# Editing a nanobody against a carboxymuconolactone decarboxylase-like domain-containing protein

Target, a carboxymuconolactone decarboxylase-like domain-containing protein: MIDNINSGLKHFSNLSGDYGAKALAPIKEHFPELAEYIMGNAYGDVFQRTTIAADWKEIVVISALISMGQFDQLGVHYVMALSVGMTVDQIKGILLHLVPCVGAPRVITAFNVLLATLEEIQ

Starting nanobody, numbered sequentially: QVQLQESGGGLVQAGGSLRLSCTTSGFKFSYNPMSWFRQAPGEEREFVGEIGIAPSYTRYADSVKGRFTISRDNAKNTFYLQMNSLKTEDTAVYYCARGNLYKPPEYAKEAYAPWGQGTQVTVSS

Here is the predicted structure of the unmutated complex.
Amino acid sequence: MIDNINSGLKHFSNLSGDYGAKALAPIKEHFPELAEYIMGNAYGDVFQRTTIAADWKEIVVISALISMGQFDQLGVHYVMALSVGMTVDQIKGILLHLVPCVGAPRVITAFNVLLATLEEIQ
Amino acid sequence: QVQLQESGGGLVQAGGSLRLSCTTSGFKFSYNPMSWFRQAPGEEREFVGEIGIAPSYTRYADSVKGRFTISRDNAKNTFYLQMNSLKTEDTAVYYCARGNLYKPPEYAKEAYAPWGQGTQVTVSS
Repeated sequence: MIDNINSGLKHFSNLSGDYGAKALAPIKEHFPELAEYIMGNAYGDVFQRTTIAADWKEIVVISALISMGQFDQLGVHYVMALSVGMTVDQIKGILLHLVPCVGAPRVITAFNVLLATLEEIQ
Repeated sequence: QVQLQESGGGLVQAGGSLRLSCTTSGFKFSYNPMSWFRQAPGEEREFVGEIGIAPSYTRYADSVKGRFTISRDNAKNTFYLQMNSLKTEDTAVYYCARGNLYKPPEYAKEAYAPWGQGTQVTVSS
């Protein structure tokens, strides 16, 4: 379990860099048990499994977040998508393909988060 | 302002190795993919390889796969090209560039990142 937490922290850092560290910091400081659970279970186990490629994993997560209306986590996952070699044009393609499923207003919000994320990392 | 400086070029015999460095400033290095290109006399600049924001995500032109390796050190704002098993056809000026987040480098050579000055690699037979 502790090995999964340390592996997860490394994997999260490799994918998200300083952007992810900034997002994780308040959870790590004020709710360490939740941070450890997320790092161990998601980033230390499930997200390291190889049945699907890293870009597929990000497509799944981005789609799920948008479908649930959980936009606060999109920025980190946009950075991770870019980190595993996806392009902004491909991310826009994912967003466009979501319109028939979740509607244009939700996709516009998701796209505005992408613009904000790109401004922050450039 | 964005600055990139290549170093480490030189003369080497075929089968030999060289390591190039690109030191950068003026942009958020850790948030950008970084690319190597090369240009032989009378030819267009061609893609050599790219390292992603995540250092384990690299890609290479077919002509250099298995021989060249890119790595990065975000603490030093520097990335590297390790060239092994060099061939005479690897002779070129090598340039580093900030990668393009919008399109893959093979489709966006006119990407808006500035180029470095280049470093000459000469491989003798």

The structures and changes in binding described here are computed predictions rather than measurements.

## S30R and Y57K

The model suggests that S30R with Y57K leaves affinity for the target higher than before. The starting nanobody has no reliable placement, whereas the candidate's R30, in CDR1, hydrogen-bonds to the backbone of target N14, and its K57, in CDR2, rests against target G85. Arginine has the reach and donors to engage exposed carbonyls, although either edit could be responsible. This candidate becomes the running best.

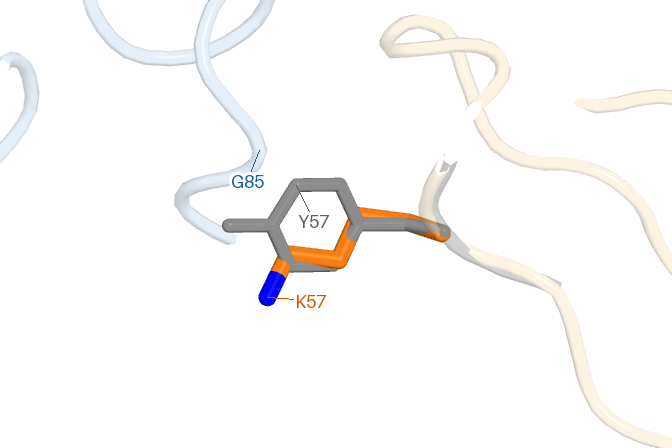
Y57K near target G85, with the old binder laid onto the new pose (old side chain gray, new orange, target blue). Only one of the repeated predictions is pictured each time, with dashes for its possible hydrogen bonds; the text counts only contacts that most of the models share.

## N32H, A54S and P104R

With N32H, A54S and P104R swapped in, the nanobody ends up a stronger predicted binder. Binder position 32 trades a hydrogen bond to the backbone of target I121 for packing against Q122, while position 54 leaves target V84 and grazes S83. In CDR3, where proline made no lasting contact, R104 bonds to the backbone of target G85 and lies against T87.

Elsewhere, binder K28 meets target Q122, binder R30 gains a bond to the backbone of target S13, and binder L101 pairs backbones with target V88. The benefit may therefore lie in how the loops settle together. All three edits are kept.

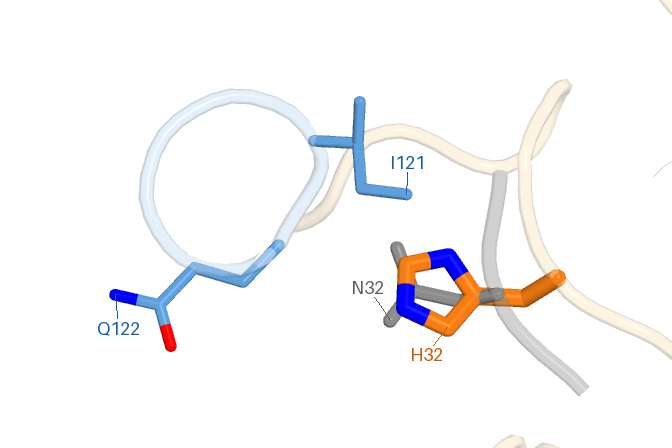
N32H beside target I121 and Q122.

## R30K, Y31L, Y102F and R104S

The computed outcome of R30K, Y31L, Y102F and R104S is a greatly destabilized complex. No dependable pose remains, and the edits are dropped. In the running best, binder Y31 hydrogen-bonds to the target backbone at S16, D18 and Y19 while packing against Y19, V79 and I121. Leucine has neither its ring nor its hydroxyl, a plausible cause, but the other edits also alter contacting residues.

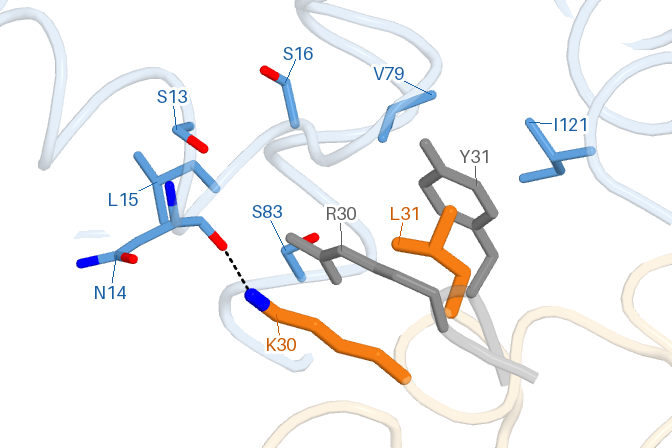
Y31L and R30K with target S13 to S16, V79, S83 and I121.

## F27Y, Y31W, H32W and Y102S

The variant carrying F27Y, Y31W, H32W and Y102S is predicted to bind far less tightly than the running best, and is discarded. Binder W31 still packs against target V79 and I121 but lacks tyrosine's hydrogen bonds, and binder R30 loses its bond to target S13. Binder S102 keeps a backbone pairing with target D89 but gives up packing on V88. A new bond from binder W32 to the backbone of target I121 apparently cannot compensate, and binder position 27 still only brushes target Q122.

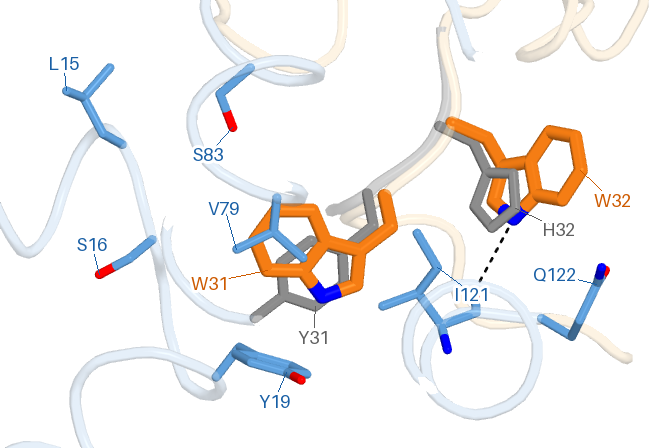
Y31W and H32W with target residues including S16, Y19, V79, I121 and Q122.

## A111Y

Relative to the running best, A111Y seems to disfavor complex formation in the model, and is not adopted. Neither residue at this CDR3 position steadily touches the target. However, binder Y102 loses its backbone pairing with target D89, and binder R104 its bond to target G85, suggesting an indirect effect on the loop's shape.

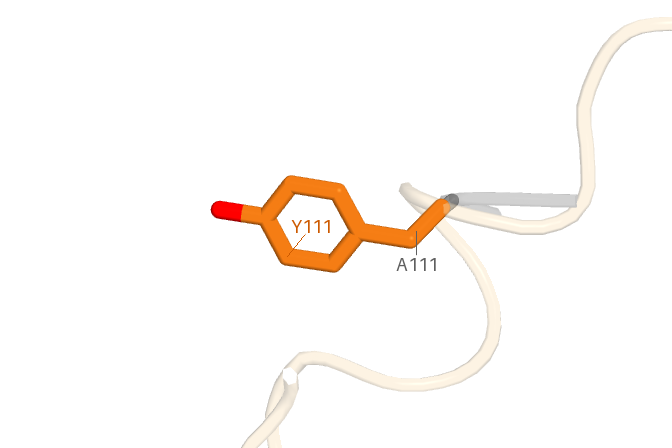
A111Y, with no target residue close enough to draw.

## Y31F, S54G, K57Y and A108P

Between the running best and the variant with Y31F, S54G, K57Y and A108P, the better predicted binder is the running best, by far. Binder F31 retains packing on target Y19 and I121 but, lacking a hydroxyl, makes none of tyrosine's hydrogen bonds. This is a likely cost, though it is not isolated. Binder G54 stays marginal and P108 makes no lasting contact. Added packing by binder Y57 on target S83 and binder K103 on target D89 does not rescue the candidate.

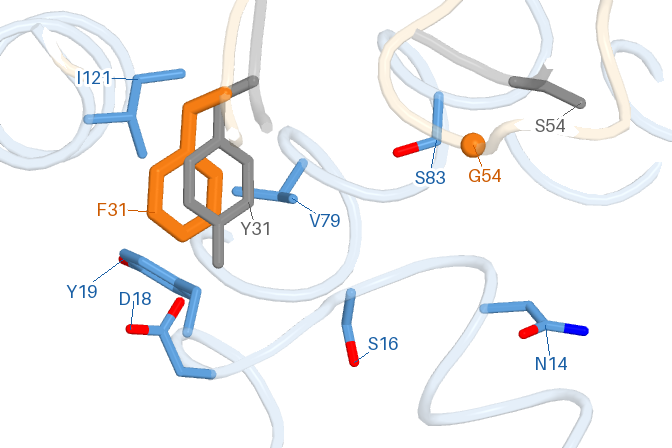
Y31F and S54G with target residues including S16, D18, Y19, S83 and I121.

## F27N, S54N, L101N and Y102R

The model suggests that F27N, S54N, L101N and Y102R leave affinity much lower than before. The candidate cannot be placed with confidence and is rejected. In the running best, binder L101 and Y102 pair backbones with target V88 and D89. Such bonds need no particular side chain, but these replacements may disturb the loop that presents them. The edits at peripheral positions 27 and 54 could also contribute.

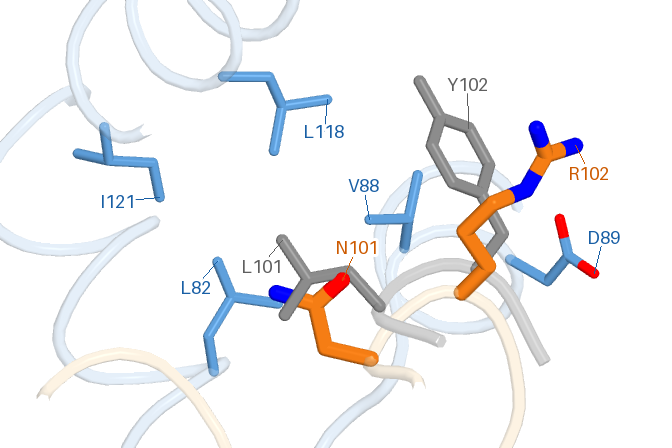
L101N and Y102R with target L82, V88, D89, L118 and I121.

## Y102R

With Y102R alone swapped in, the nanobody ends up a weaker predicted binder, so tyrosine stays. Arginine still packs against target V88, but the backbone pairing with target D89 gives way to a bond from the binder backbone to target T87. Its positive charge also sits near target K92, and that repulsion probably makes a neutral ring the better fit.

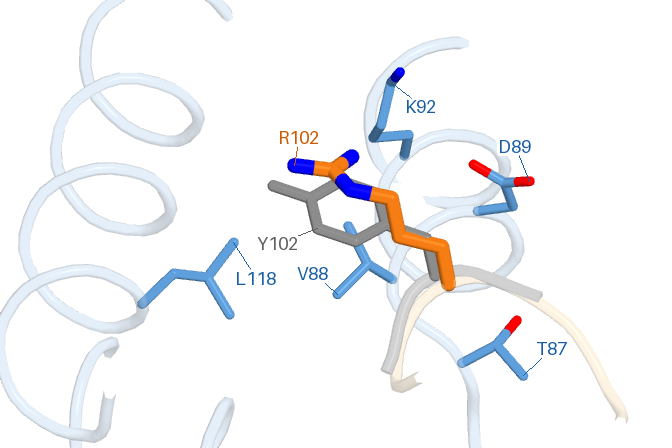
Y102R with target T87, V88, D89, K92 and L118.

## R30L

The predicted outcome of R30L is a sharply destabilized complex, and arginine is retained. Binder R30 hydrogen-bonds to the backbone of target S13 and N14, near a helix end, whereas leucine only skims target G17 and D18. Carbonyls at helix ends often lack partners, so this site appears to reward a long hydrogen-bond donor.

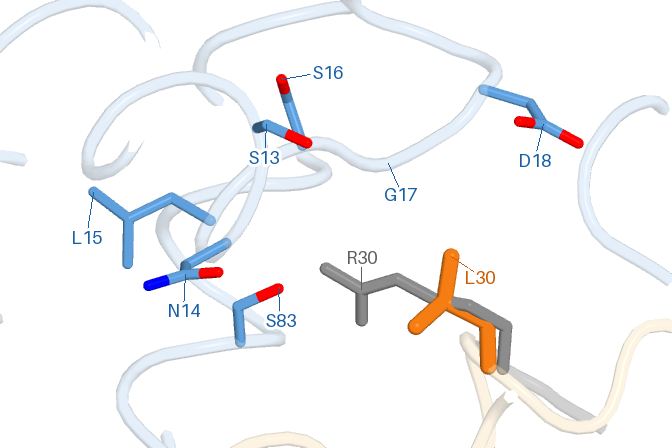
R30L with target S13 to D18 and S83.

## K28S, Y31Q, H32W and I53L

The variant with K28S, Y31Q, H32W and I53L is expected to bind much less tightly than the running best. Its placement is uncertain, and it is set aside. Binder K28 had bonded to the backbone of target E120 and packed along I121 and Q122, while binder I53 lay against target L82 and S83. Shortening the lysine, reshaping the isoleucine and removing the Y31 ring could each matter, as could the bulkier W32.

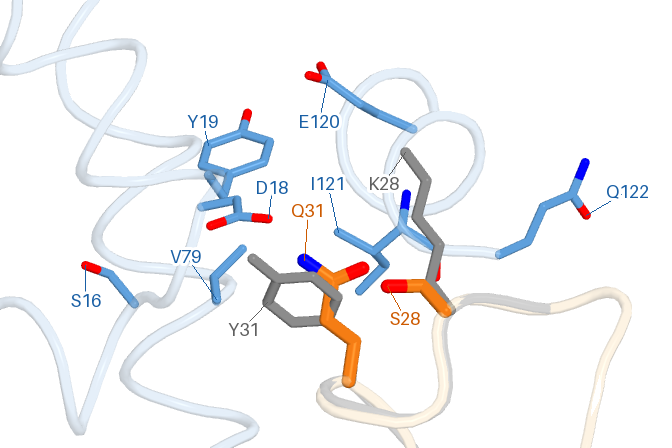
Y31Q and K28S laid onto the earlier pose, near target S16, D18, Y19, V79 and E120 to Q122.

## Y31M, H32G and S54T

Relative to the running best, Y31M, H32G and S54T seem to strongly disfavor the modelled complex. No trustworthy pose emerges, and none of the edits is kept. Methionine cannot reproduce the hydroxyl bonds of binder Y31, while glycine removes the side chain that met target Q122 and may loosen CDR1.

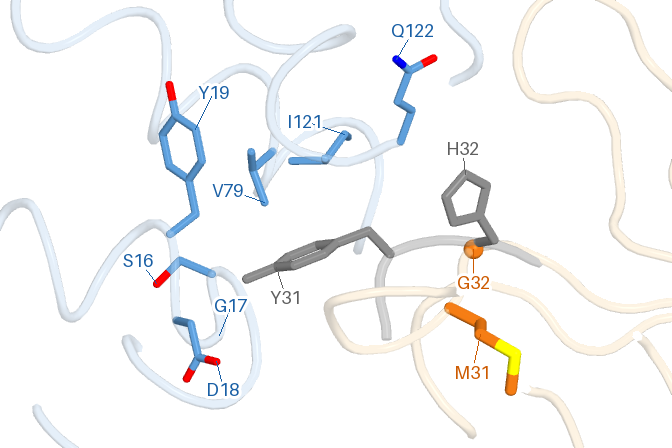
Y31M and H32G laid onto the earlier pose, near target S16 to Y19, V79, I121 and Q122.

## F27Q, R30Y and I53Y

Of the running best and the variant with F27Q, R30Y and I53Y, the running best is by far the better predicted binder. The variant finds no convincing pose. It lacks the arginine that bonded to target S13 and N14, and a tyrosine at binder position 53 may crowd target L82 and S83. Neither effect can be separated from that of F27Q.

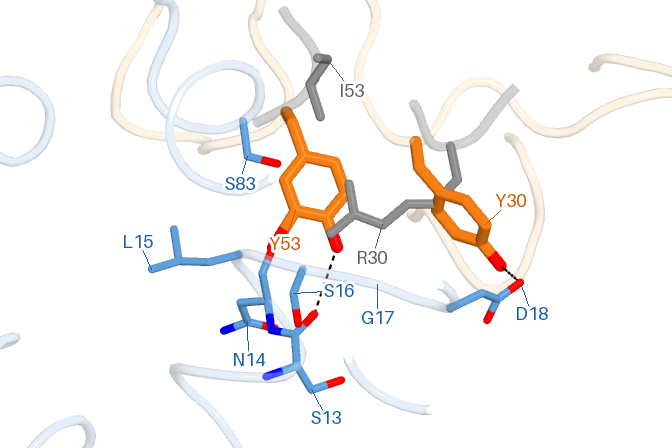
I53Y and R30Y with target S13 to D18 and S83.

## P55A, K103D, K109E and A111Y

The model suggests that P55A, K103D, K109E and A111Y together raise affinity, and all four enter the running best. Binder K103 had formed a salt bridge with target D89. Its replacement hydrogen-bonds to target T87, packs against T87 and D89, and bonds to D89 through its own backbone, which may offset the closeness of two negative charges.

Binder K28 gains a backbone pairing with target Q122, binder Y102 exchanges its pairing with target D89 for packing, and binder R104 loses its bond to target G85. The other edited positions make no steady contact. Since A111Y alone was unfavorable, its cost is presumably outweighed or altered here.

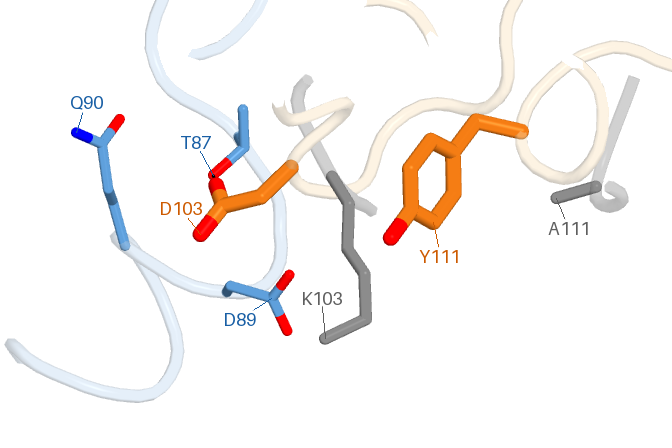
K103D and A111Y, with target T87, D89 and Q90.

## F27S

With F27S swapped in, the nanobody ends up a much weaker predicted binder, so phenylalanine remains. Binder F27 only grazes target Q122. Serine loses that touch, and neighboring K28 loses its backbone pairing with the same residue. So large an effect from so marginal a contact suggests that the ring supports the shape of CDR1.

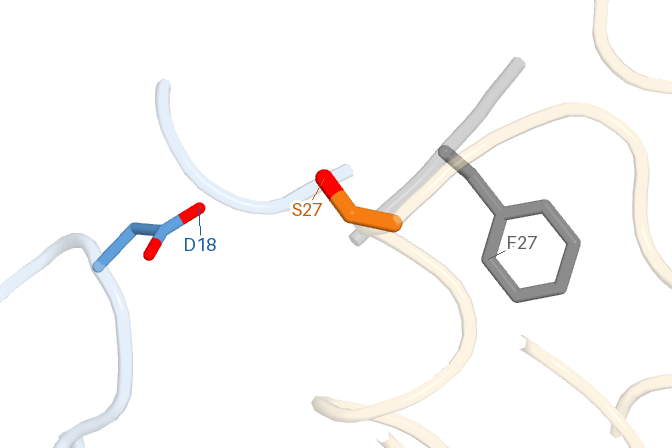
F27S with target D18, the old binder laid onto the new pose.

## S54I

The computed outcome of S54I is a complex of about the same stability, and serine stays. Isoleucine packs against target S83 and V84, where serine only brushed S83, but the backbone pairing of binder K28 with target Q122 disappears. These changes may cancel, or neither may matter much.

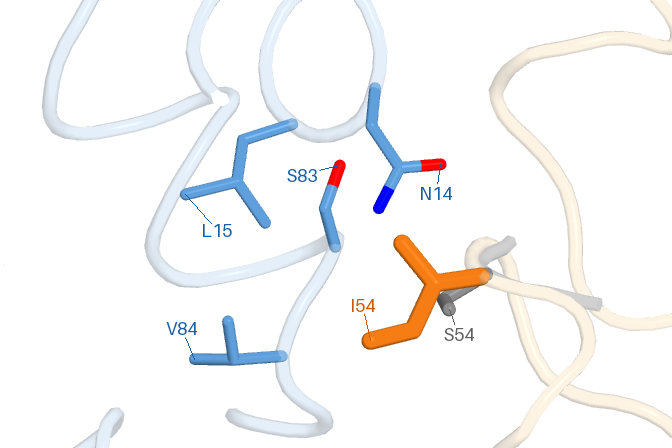
S54I with target N14, L15, S83 and V84.

## K28H, Y31M, H32T and L101G

The variant with K28H, Y31M, H32T and L101G is predicted to bind far less tightly than the running best. It has no well-defined pose and is dropped. The CDR1 edits replace side chains that held the target's C-terminal residues, E120 to Q122, and remove the Y31 hydroxyl. Glycine at binder position 101 may also slacken the backbone that pairs with target V88.

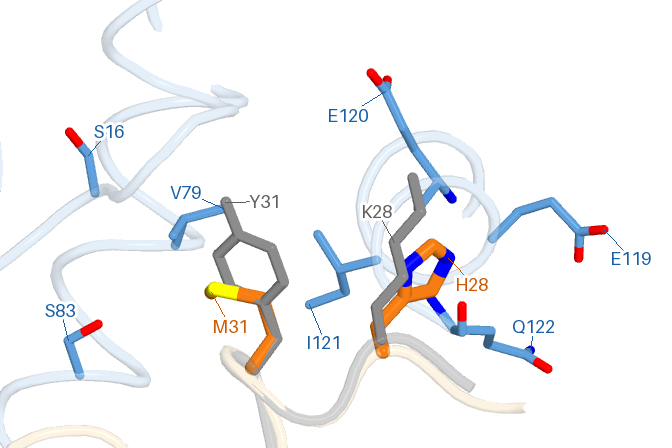
Y31M and K28H laid onto the earlier pose, near target S16, V79, S83 and E119 to Q122.

## N100S

Relative to the running best, N100S seems to favor complex formation in the model, and it is carried forward. Neither asparagine nor serine steadily touches the target, so the contacts do not explain the gain. A smaller residue might ease the positioning of the adjoining CDR3 segment.

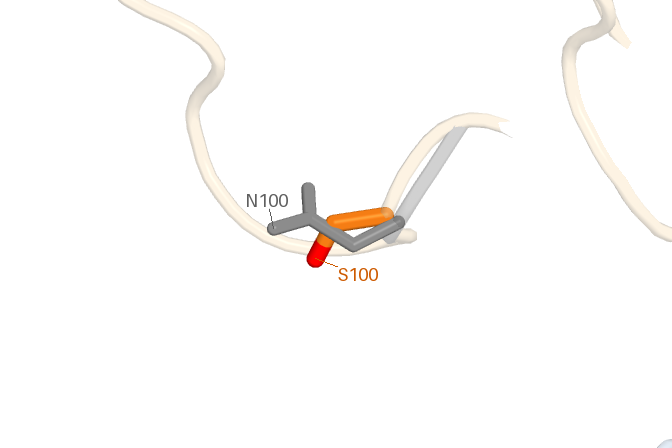
N100S, with no target residue close enough to draw.

## Y31H, S54R and D103Y

Between the running best and the variant with Y31H, S54R and D103Y, the predictions heavily favor the running best. The variant has no reliable binding pose. Histidine is probably too short to reproduce the bonds from binder Y31 to target S16, D18 and Y19. D103Y also removes the carboxylate that bonded to target T87, and S54R adds bulk and charge, so the cause remains unresolved.

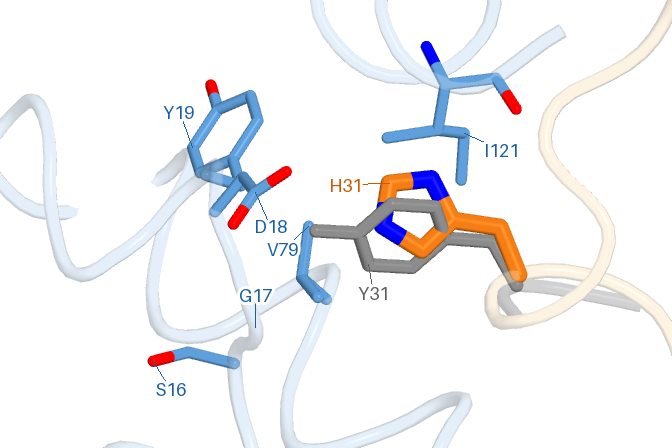
Y31H laid onto the earlier pose, near target S16 to Y19, V79 and I121.

## The final design and what the target favors

The best design overall carries S30R, N32H, A54S, P55A, Y57K, N100S, K103D, P104R, K109E and A111Y. It is predicted to bind far better than the start, with a confidently modelled interface.

Final sequence: QVQLQESGGGLVQAGGSLRLSCTTSGFKFRYHPMSWFRQAPGEEREFVGEIGISASKTRYADSVKGRFTISRDNAKNTFYLQMNSLKTEDTAVYYCARGSLYDRPEYAEEYYAPWGQGTQVTVSS

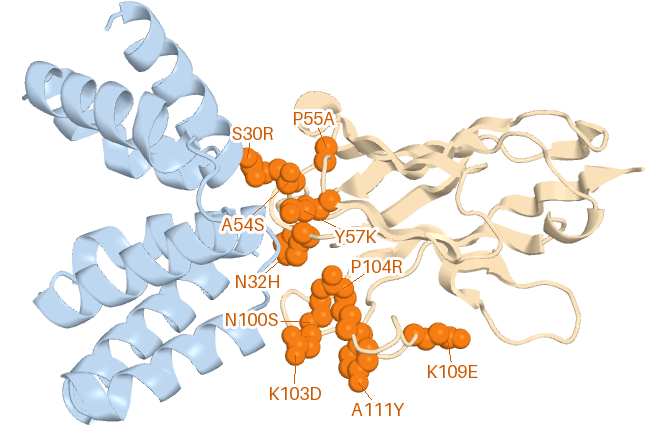
The final complex, with the target pale blue, the binder pale orange and side chains that differ from the start as orange spheres.

The predictions favor a binder whose CDR1 hydrogen-bonds to exposed target backbone. Arginine at position 30 reaches target S13 and N14. Tyrosine at 31 bonds to target S16, D18 and Y19 while packing on V79 and I121, and every candidate replacing it fares much worse, though always alongside other edits. Binder K28 and H32 hold the target's C-terminus, apparently supported by the ring of F27.

In CDR2, the hydrophobic I53 covers target L82 and S83, while extra packing at binder position 54 brings no net gain. In CDR3, the favored arrangement has L101 pairing backbones with target V88, a neutral aromatic at 102 against target V88 and D89, and a small serine at 100. Binder D103 supplies a short hydrogen-bond acceptor for target T87, although its own contribution is not isolated.

The predictions argue against leucine at 30, losing the ring at 27, replacing tyrosine at 31, and placing a positive charge at 102, beside target K92.